# Recognition of the Toxin CcdB Surface by a Helical Minibinder

The target is the toxin CcdB, the bacterial protein that poisons DNA gyrase. The surface covered here is mostly greasy, with polar spots at its margins. Strand residues Val32, Pro34, Val69 and Pro70 lie near the loop residue Trp65, with Val73 and Leu95 on neighbouring helices. Asp64 adds a negative charge, and exposed backbone around Lys43, Trp65 and Leu95 offers hydrogen-bonding groups.

Target sequence: MAQFDVYAPANGTALVVDIQSDVLDGLATRAVIPLVPLQAAPKPIIRLNPMMDVNGIAHSLMTDWMSAVPKSVLGQPVTNLAAHRDSIVSAVDMLVTGI

The binder is an 83-residue minibinder, and it is the first baseline.

Starting design: SEEEFRKAMRDAIKEAEEMLEKVREEGPEAVSSSTIREMLLGTGSLFNGYLYGEANGDEETKKLMKRLIELHDEMREVLAEMQ

This is the structural model for those sequences.
Amino acid sequence: MAQFDVYAPANGTALVVDIQSDVLDGLATRAVIPLVPLQAAPKPIIRLNPMMDVNGIAHSLMTDWMSAVPKSVLGQPVTNLAAHRDSIVSAVDMLVTGI
Amino acid sequence: SEEEFRKAMRDAIKEAEEMLEKVREEGPEAVSSSTIREMLLGTGSLFNGYLYGEANGDEETKKLMKRLIELHDEMREVLAEMQ
Repeated sequence: MAQFDVYAPANGTALVVDIQSDVLDGLATRAVIPLVPLQAAPKPIIRLNPMMDVNGIAHSLMTDWMSAVPKSVLGQPVTNLAAHRDSIVSAVDMLVTGI
Repeated sequence: SEEEFRKAMRDAIKEAEEMLEKVREEGPEAVSSSTIREMLLGTGSLFNGYLYGEANGDEETKKLMKRLIELHDEMREVLAEMQ
């Protein structure tokens, strides 16, 4: 598993993107942010909820729902969002620091 | 324990409702964006515990979680107004 891998977790709720640094791969959990199809997403907050394409479908990054999940629920990655690294990191910075 | 988890949810609901009422009465400047961001992380943490915890079948726990999701959405709107 690598940073910015996207998973469909076994409990079937939403796609999640793994934002945990690869340096922390030894931990039993991963920090993840849900990805919700844009049509089902609440009104986005500027910088906090950037839009990004996931396998051809626009999704909102739900940074305010960031959580930690056991690795065991993640399964196989369906894609990787490293191309959106700057937007994802900016959203996390906005949540954590307000800058 | 299940009761400790429900108490944490009730406490978070009370805090969110009090903060949102203060914002309604006094405007968004009555609270800081850092307070709202901390509360959003808190509701996310409680949701994570609900999904992966042992209390997920109880009717009261479901009602509390539904309320927390509603309050999370309201707090998001306040944060958006601060931008």

Its second helix carries Arg37, Leu41, Phe47, Asn48 and Tyr52 across the strands and Trp65. Its third helix brings His72 and Arg76 to Asp64. Every structure and every outcome below is computed; nothing has been measured.

**Trial 1.** Following Arg76 to Leu, this binder is predicted to bind the target far less tightly, so the baseline stands. Arg76, on the third helix, forms a salt bridge with target Asp64, hydrogen-bonds to Asn49 and the backbone of Lys43, and lies against Ile45. The model does not place the leucine variant reliably, so its new contacts are unknown. Leucine has no charge to offer Asp64, which probably explains much of the loss.

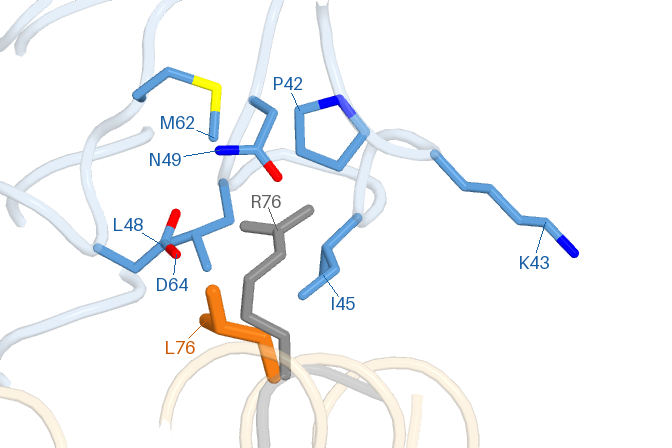
Binder Arg76 (gray) to Leu (orange), with target residues Asp64, Asn49, Lys43 and Ile45 in blue. The close-ups each come from a single predicted structure, whose polar contacts are dashed; some don't hold up in repeat predictions, and the text doesn't count them.

**Trial 2.** The variant with Gly44 to Val, Tyr52 to Gln and His72 to Met, modelled in complex with the target, is seemingly a much weaker binder, and it is set aside. In the baseline, Gly44 only grazes Trp65, Tyr52 covers Val69, Pro70 and Val73, and His72 hydrogen-bonds to Asp64 while resting on Trp65. No dependable placement emerges for the variant. Glutamine puts a polar group on a greasy patch and methionine cannot replace histidine's hydrogen bonds, but the three effects cannot be separated.

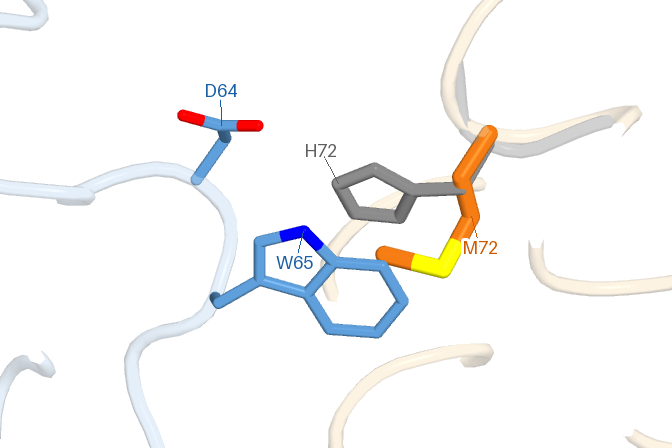
Binder His72 to Met, beside target residues Asp64 and Trp65.

**Trial 3.** Phe47 to Ile appears to improve predicted binding to the target by a large margin, and the variant becomes the baseline. Residue 47, on the second helix, lies against Trp65 both before and after. Around it, Asn48 gains a hydrogen bond to the backbone of Trp65, Leu51 reaches the same tryptophan, and Gln83 meets Met94. Some contacts go, including Tyr52 with Val73. The smaller isoleucine may leave neighbouring residues more room at Trp65.

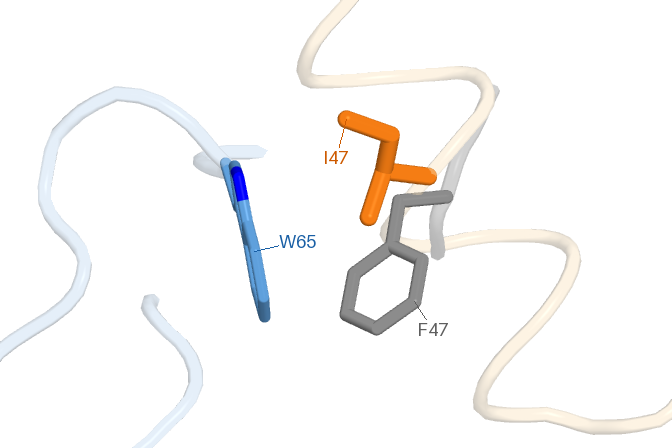
Binder Phe47 to Ile, beside target residue Trp65.

**Trial 4.** If Arg37 to Val, Ser45 to Ile and Asn48 to His were made together, predicted binding would probably be badly compromised; the baseline is kept. Arg37 hydrogen-bonds to the backbone of Leu95, Ser45 to Ser67, and Asn48 to the backbone of Trp65 while touching Pro34. The variant's pose is too uncertain to read. Valine and isoleucine cannot make the side-chain hydrogen bonds they replace, a plausible cost, though no single edit can be blamed.

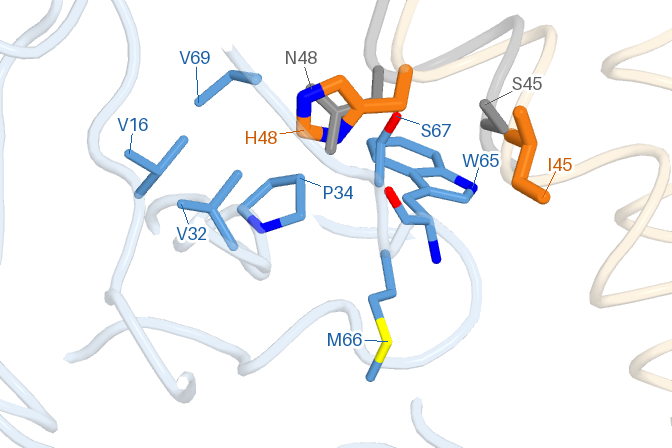
Binder Ser45 to Ile and Asn48 to His, near target residues Pro34, Trp65 and Ser67.

**Trial 5.** Against the baseline, the Leu41 to Tyr variant loses heavily on predicted affinity and is not carried forward. Leu41 sits on the second helix against target Leu95, one greasy side chain on another. With tyrosine there, the model no longer settles on a trustworthy pose. The likeliest reason is size and polarity: tyrosine is bulkier than leucine and brings a hydroxyl to a greasy contact.

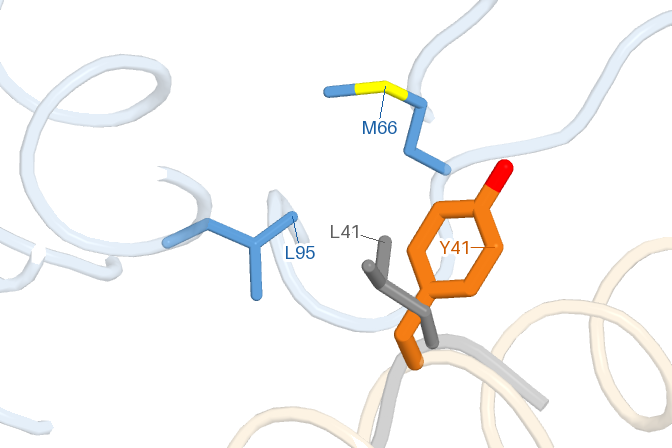
Binder Leu41 to Tyr, near target residues Leu95 and Met66.

**Trial 6.** Following Arg37 to Leu, Ser45 to Leu and Tyr52 to Trp, this binder is predicted to bind the target less tightly, and the baseline remains. The whole binder shifts. Leu37 now meets Leu48, Met94 and Gly98 but gives up arginine's hydrogen bond to the Leu95 backbone. Leu45 loses the hydrogen bond to Ser67 and only skims Met66. Trp52 keeps Pro9 and exchanges Gly12 and Val16 for Val69 and Val73. The lost hydrogen bonds may outweigh the added greasy contact, but the edits cannot be told apart.

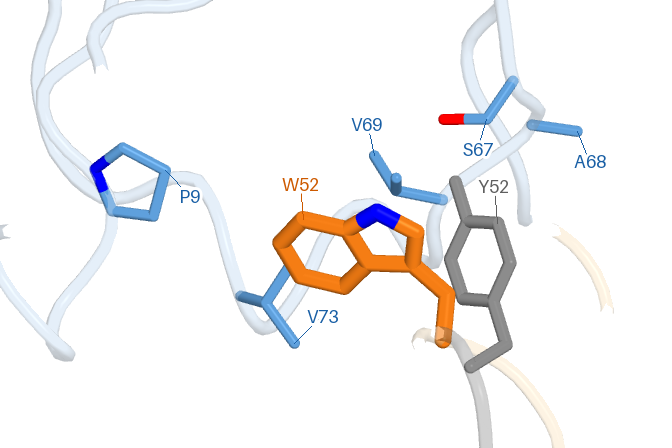
Binder Tyr52 to Trp, near target residues Pro9, Val69 and Val73.

**Trial 7.** The variant with Tyr52 to Ile and Met75 to Leu, modelled in complex with the target, is seemingly a stronger binder, and it becomes the baseline. Residue 52 stays on Pro9, leaves Gly12 and Val16, and gains Val69. Residue 75, on the third helix, has no steady target contact either way. Asn48 adds a hydrogen bond to the backbone of Val32. A compact, wholly greasy side chain plausibly suits the surface at Pro9 and Val69, although a contribution from position 75 is not excluded.

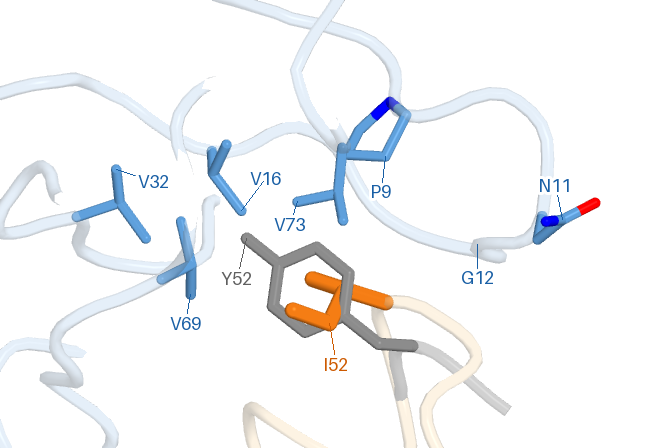
Binder Tyr52 to Ile, near target residues Pro9, Val16 and Val69.

**Trial 8.** Gly44 to Ala with Ser45 to Val appears to impair predicted binding to the target severely, and the baseline holds. Gly44 sits close to Asp64, Trp65 and Met66 with only slight contact, and Ser45 rests on Ser67. The variant yields no pose worth interpreting. Both edits add bulk at a close approach, and valine also removes a hydroxyl facing a serine; either could matter.

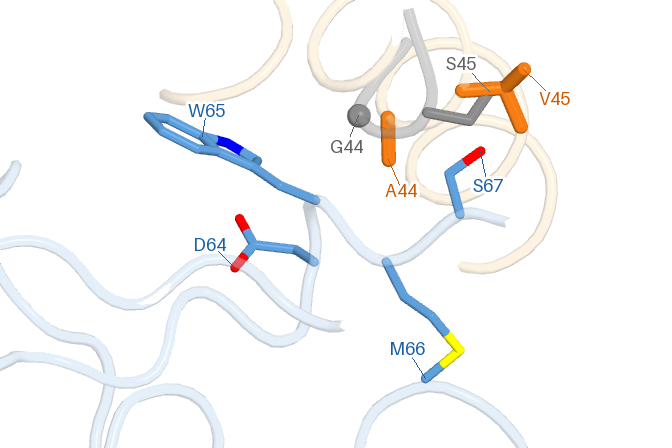
Binder Gly44 to Ala and Ser45 to Val, near target residues Asp64, Trp65, Met66 and Ser67.

**Trial 9.** If Arg37 to Asn, Leu41 to Pro and Leu51 to Met were made together, predicted binding would probably be greatly compromised, so the baseline is unchanged. Asn37 and Pro41 both lose their target contacts, including those with Leu95. Met51 keeps the backbone hydrogen bond with Thr13 and the contact with Trp65, but swaps Pro34 for Ala14. Proline is a poor fit within a helix, which is a likely contributor, not a proven one.

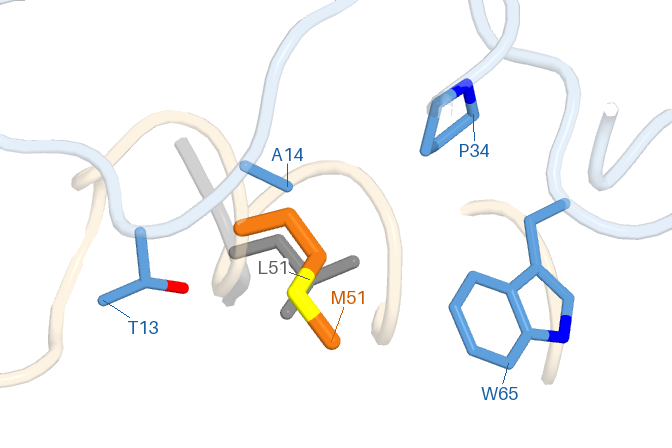
Binder Leu51 to Met, near target residues Thr13, Ala14, Pro34 and Trp65.

**Trial 10.** Against the baseline, the variant with Asn48 to Thr, Asp73 to Ser and Arg76 to Glu loses heavily on predicted affinity and is dropped. Thr48 keeps the hydrogen bond to the Trp65 backbone but not the one to Val32. Ser73 loses a faint touch on Pro42. Glu76 replaces a salt bridge with a negative charge facing Asp64, and Arg37 loses its contacts with Leu95 and Gly98. Charge repulsion is a reasonable suspect, but the edits came together.

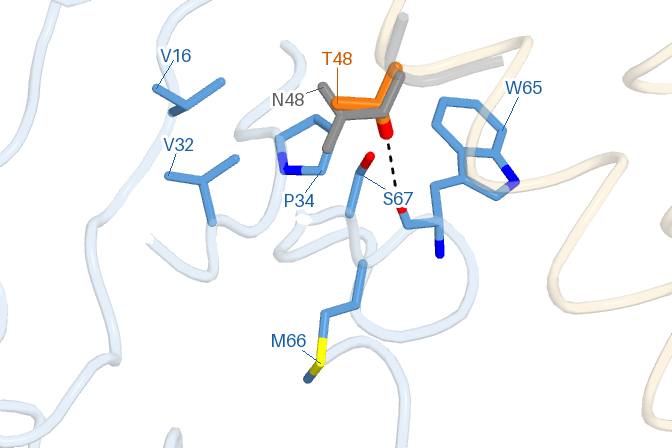
Binder Asn48 to Thr, near target residues Val32, Pro34, Trp65 and Ser67.

**Trial 11.** Following Arg76 to Met, this binder is predicted to bind the target less tightly, and the baseline stays. Methionine touches only Ile99, in place of the salt bridge to Asp64, the hydrogen bonds to Asn49 and the Lys43 backbone, and the contact with Ile45. Binder Asp73 now lies near Asp64, like charge to like, and Arg37 loses Leu95 and Gly98. The missing positive charge is the probable cause.

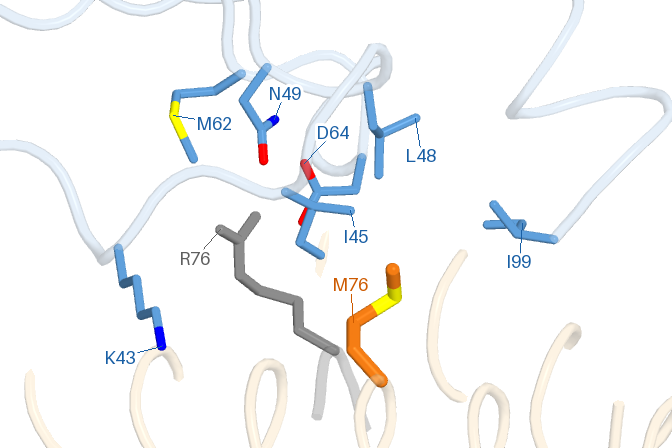
Binder Arg76 to Met, near target residues Asp64, Asn49, Lys43 and Ile99.

**Trial 12.** The Asp73 to Phe variant, modelled in complex with the target, is seemingly a weaker binder, and it is not adopted. Residue 73, on the third helix, goes from brushing Pro42 to lying firmly against it. Elsewhere, Arg37 bonds to the Met94 backbone, Leu41 reaches Met66, and Asn48 exchanges its hydrogen bond to the Val32 backbone for one to Ser67. These contacts do not explain the loss.

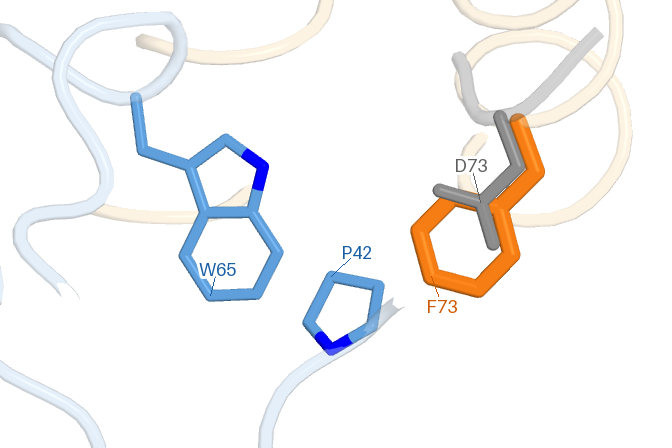
Binder Asp73 to Phe, near target residue Pro42.

**Trial 13.** Arg76 to Ala appears to impair predicted binding to the target, and the baseline is retained. Alanine makes no steady contact, so the salt bridge to Asp64 and the hydrogen bonds to Asn49 and the Lys43 backbone all vanish. Arg37 again parts from Leu95 and Gly98, and Asp73 again sits near Asp64. The simplest inference is that Asp64 is left without its positive partner.

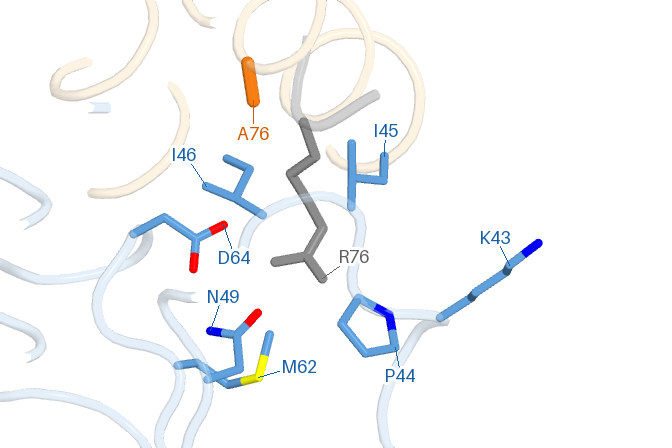
Binder Arg76 to Ala, near target residues Asp64, Asn49, Lys43 and Ile45.

**Trial 14.** If Leu51 to Val were made, predicted binding of this binder to the target would probably be improved; the variant becomes the baseline. Residue 51, on the second helix, keeps its backbone hydrogen bond with Thr13 and its contact with Pro34. It exchanges Trp65 for Ala14, and Ser45 loses Ser67. Valine is smaller than leucine and may fit better beside Ala14, though the contact changes alone do not settle the matter.

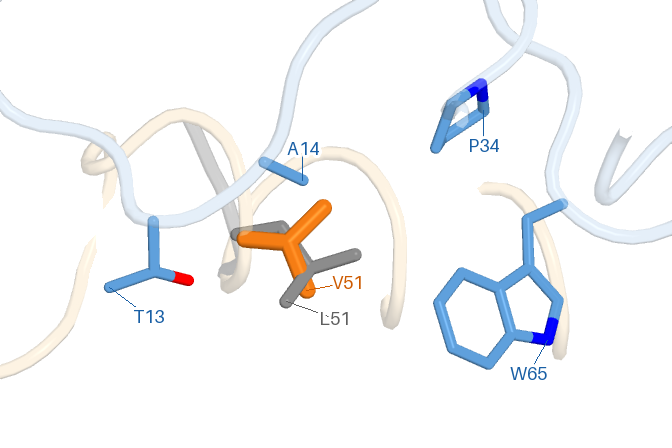
Binder Leu51 to Val, near target residues Thr13, Ala14, Pro34 and Trp65.

**Trial 15.** Against the baseline, the Ile52 to Leu variant loses on predicted affinity, and isoleucine stays. Leucine touches the same two residues, Pro9 and Val69, while neighbouring Val51 loses Pro34. The two side chains are equal in size and greasiness, so the difference presumably lies in their shape.

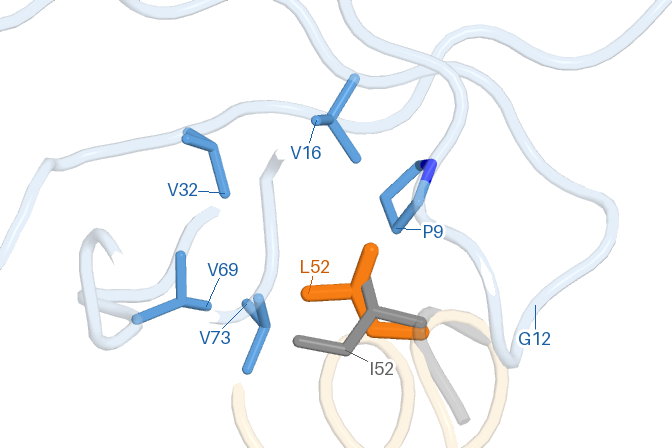
Binder Ile52 to Leu, near target residues Pro9 and Val69.

**Trial 16.** Following Asn48 to Leu and Val51 to Thr, this binder is predicted to bind the target far less tightly, so the baseline is kept. Leu48 still covers Pro34 and Ser67 but loses both hydrogen bonds, to the backbones of Val32 and Trp65. Thr51 merely grazes Asn11 and Ala14, without the Thr13 backbone bond or Pro34. New contacts, such as Ile52 with Val73, do not compensate. Leucine cannot hydrogen-bond through its side chain, a likely part of the cost; the share due to Thr51 is unknown.

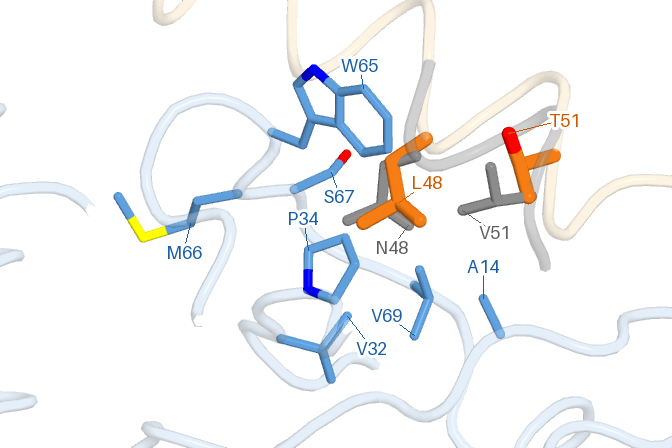
Binder Asn48 to Leu and Val51 to Thr, near target residues Ala14, Val32, Pro34 and Trp65.

**Trial 17.** The variant with Ser33 to Asn, Glu54 to Leu and Asn56 to Ser, modelled in complex with the target, is seemingly a stronger binder, and it becomes the baseline. Leu54, in the loop after the second helix, lies on Val73, where glutamate only grazed Pro70. Asn33 lightly touches Gly98, and Ser56 gives up a faint touch on Asn11. Val51 adds a backbone hydrogen bond with Ala14, and Arg76 reaches Pro42. Greasy leucine on valine is the most evident gain, but the edits were not tested separately.

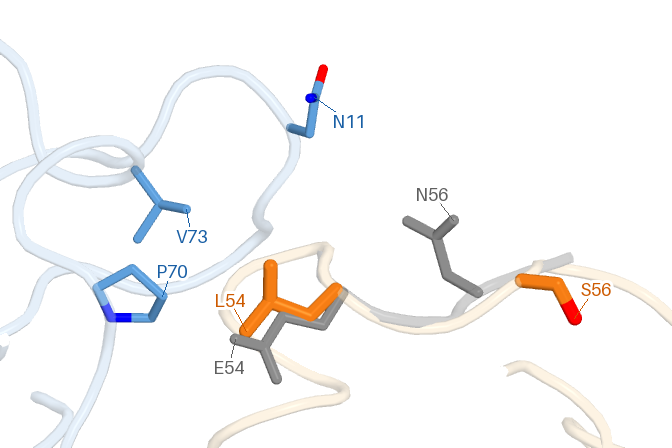
Binder Glu54 to Leu and Asn56 to Ser, near target residues Val73, Pro70 and Asn11.

The variant from Trial 17 is the best design overall, predicted to bind far more tightly than the starting design.

Final design: SEEEFRKAMRDAIKEAEEMLEKVREEGPEAVSNSTIREMLLGTGSLINGYVIGLASGDEETKKLMKRLIELHDELREVLAEMQ

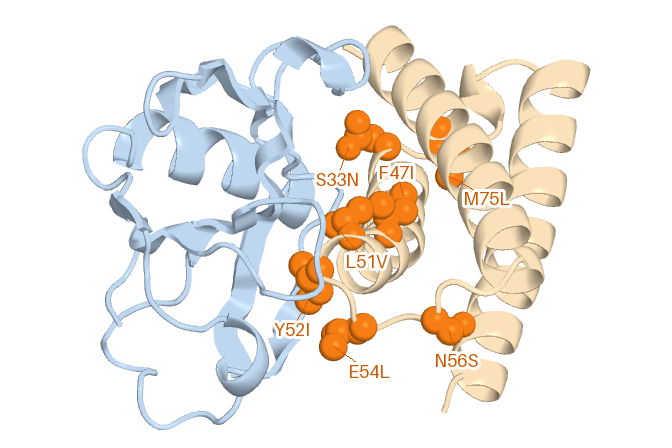
The whole final complex, with the target in pale blue, the binder in pale orange and the side chains that differ from the start as orange spheres.

**What this target wants from a binder**

The predictions favor a positive charge facing Asp64. Arginine at binder position 76 supplies it, and leucine, methionine and alanine each lose when tried alone; glutamate loses too, in company. Beside it, His72 also bonds to Asp64, though its replacement was tested only alongside other edits.

Along the second helix, the predictions favor compact greasy side chains: isoleucine at 47 against Trp65, valine at 51 by Ala14 and Pro34, and isoleucine at 52 on Pro9 and Val69. Shape matters as well as greasiness, since leucine at 52 does worse. Leucine at 41 suits Leu95 better than tyrosine does. Leucine at 54 probably helps by covering Val73.

Among these greasy contacts, the target's backbone still needs polar partners. Asn48 serves Val32 and Trp65, and Arg37 serves Leu95. Every set of edits that replaces either one loses, but always in company, so their individual worth remains likely, not shown. The same caution covers small residues at 44 and 45.

What to avoid, then, is a greasy or negative side chain opposite Asp64, extra bulk at Leu95, and the loss of hydrogen bonds for the sake of more greasy surface. More contact is no guarantee either: phenylalanine at 73 covers Pro42 more fully, yet is predicted to weaken binding.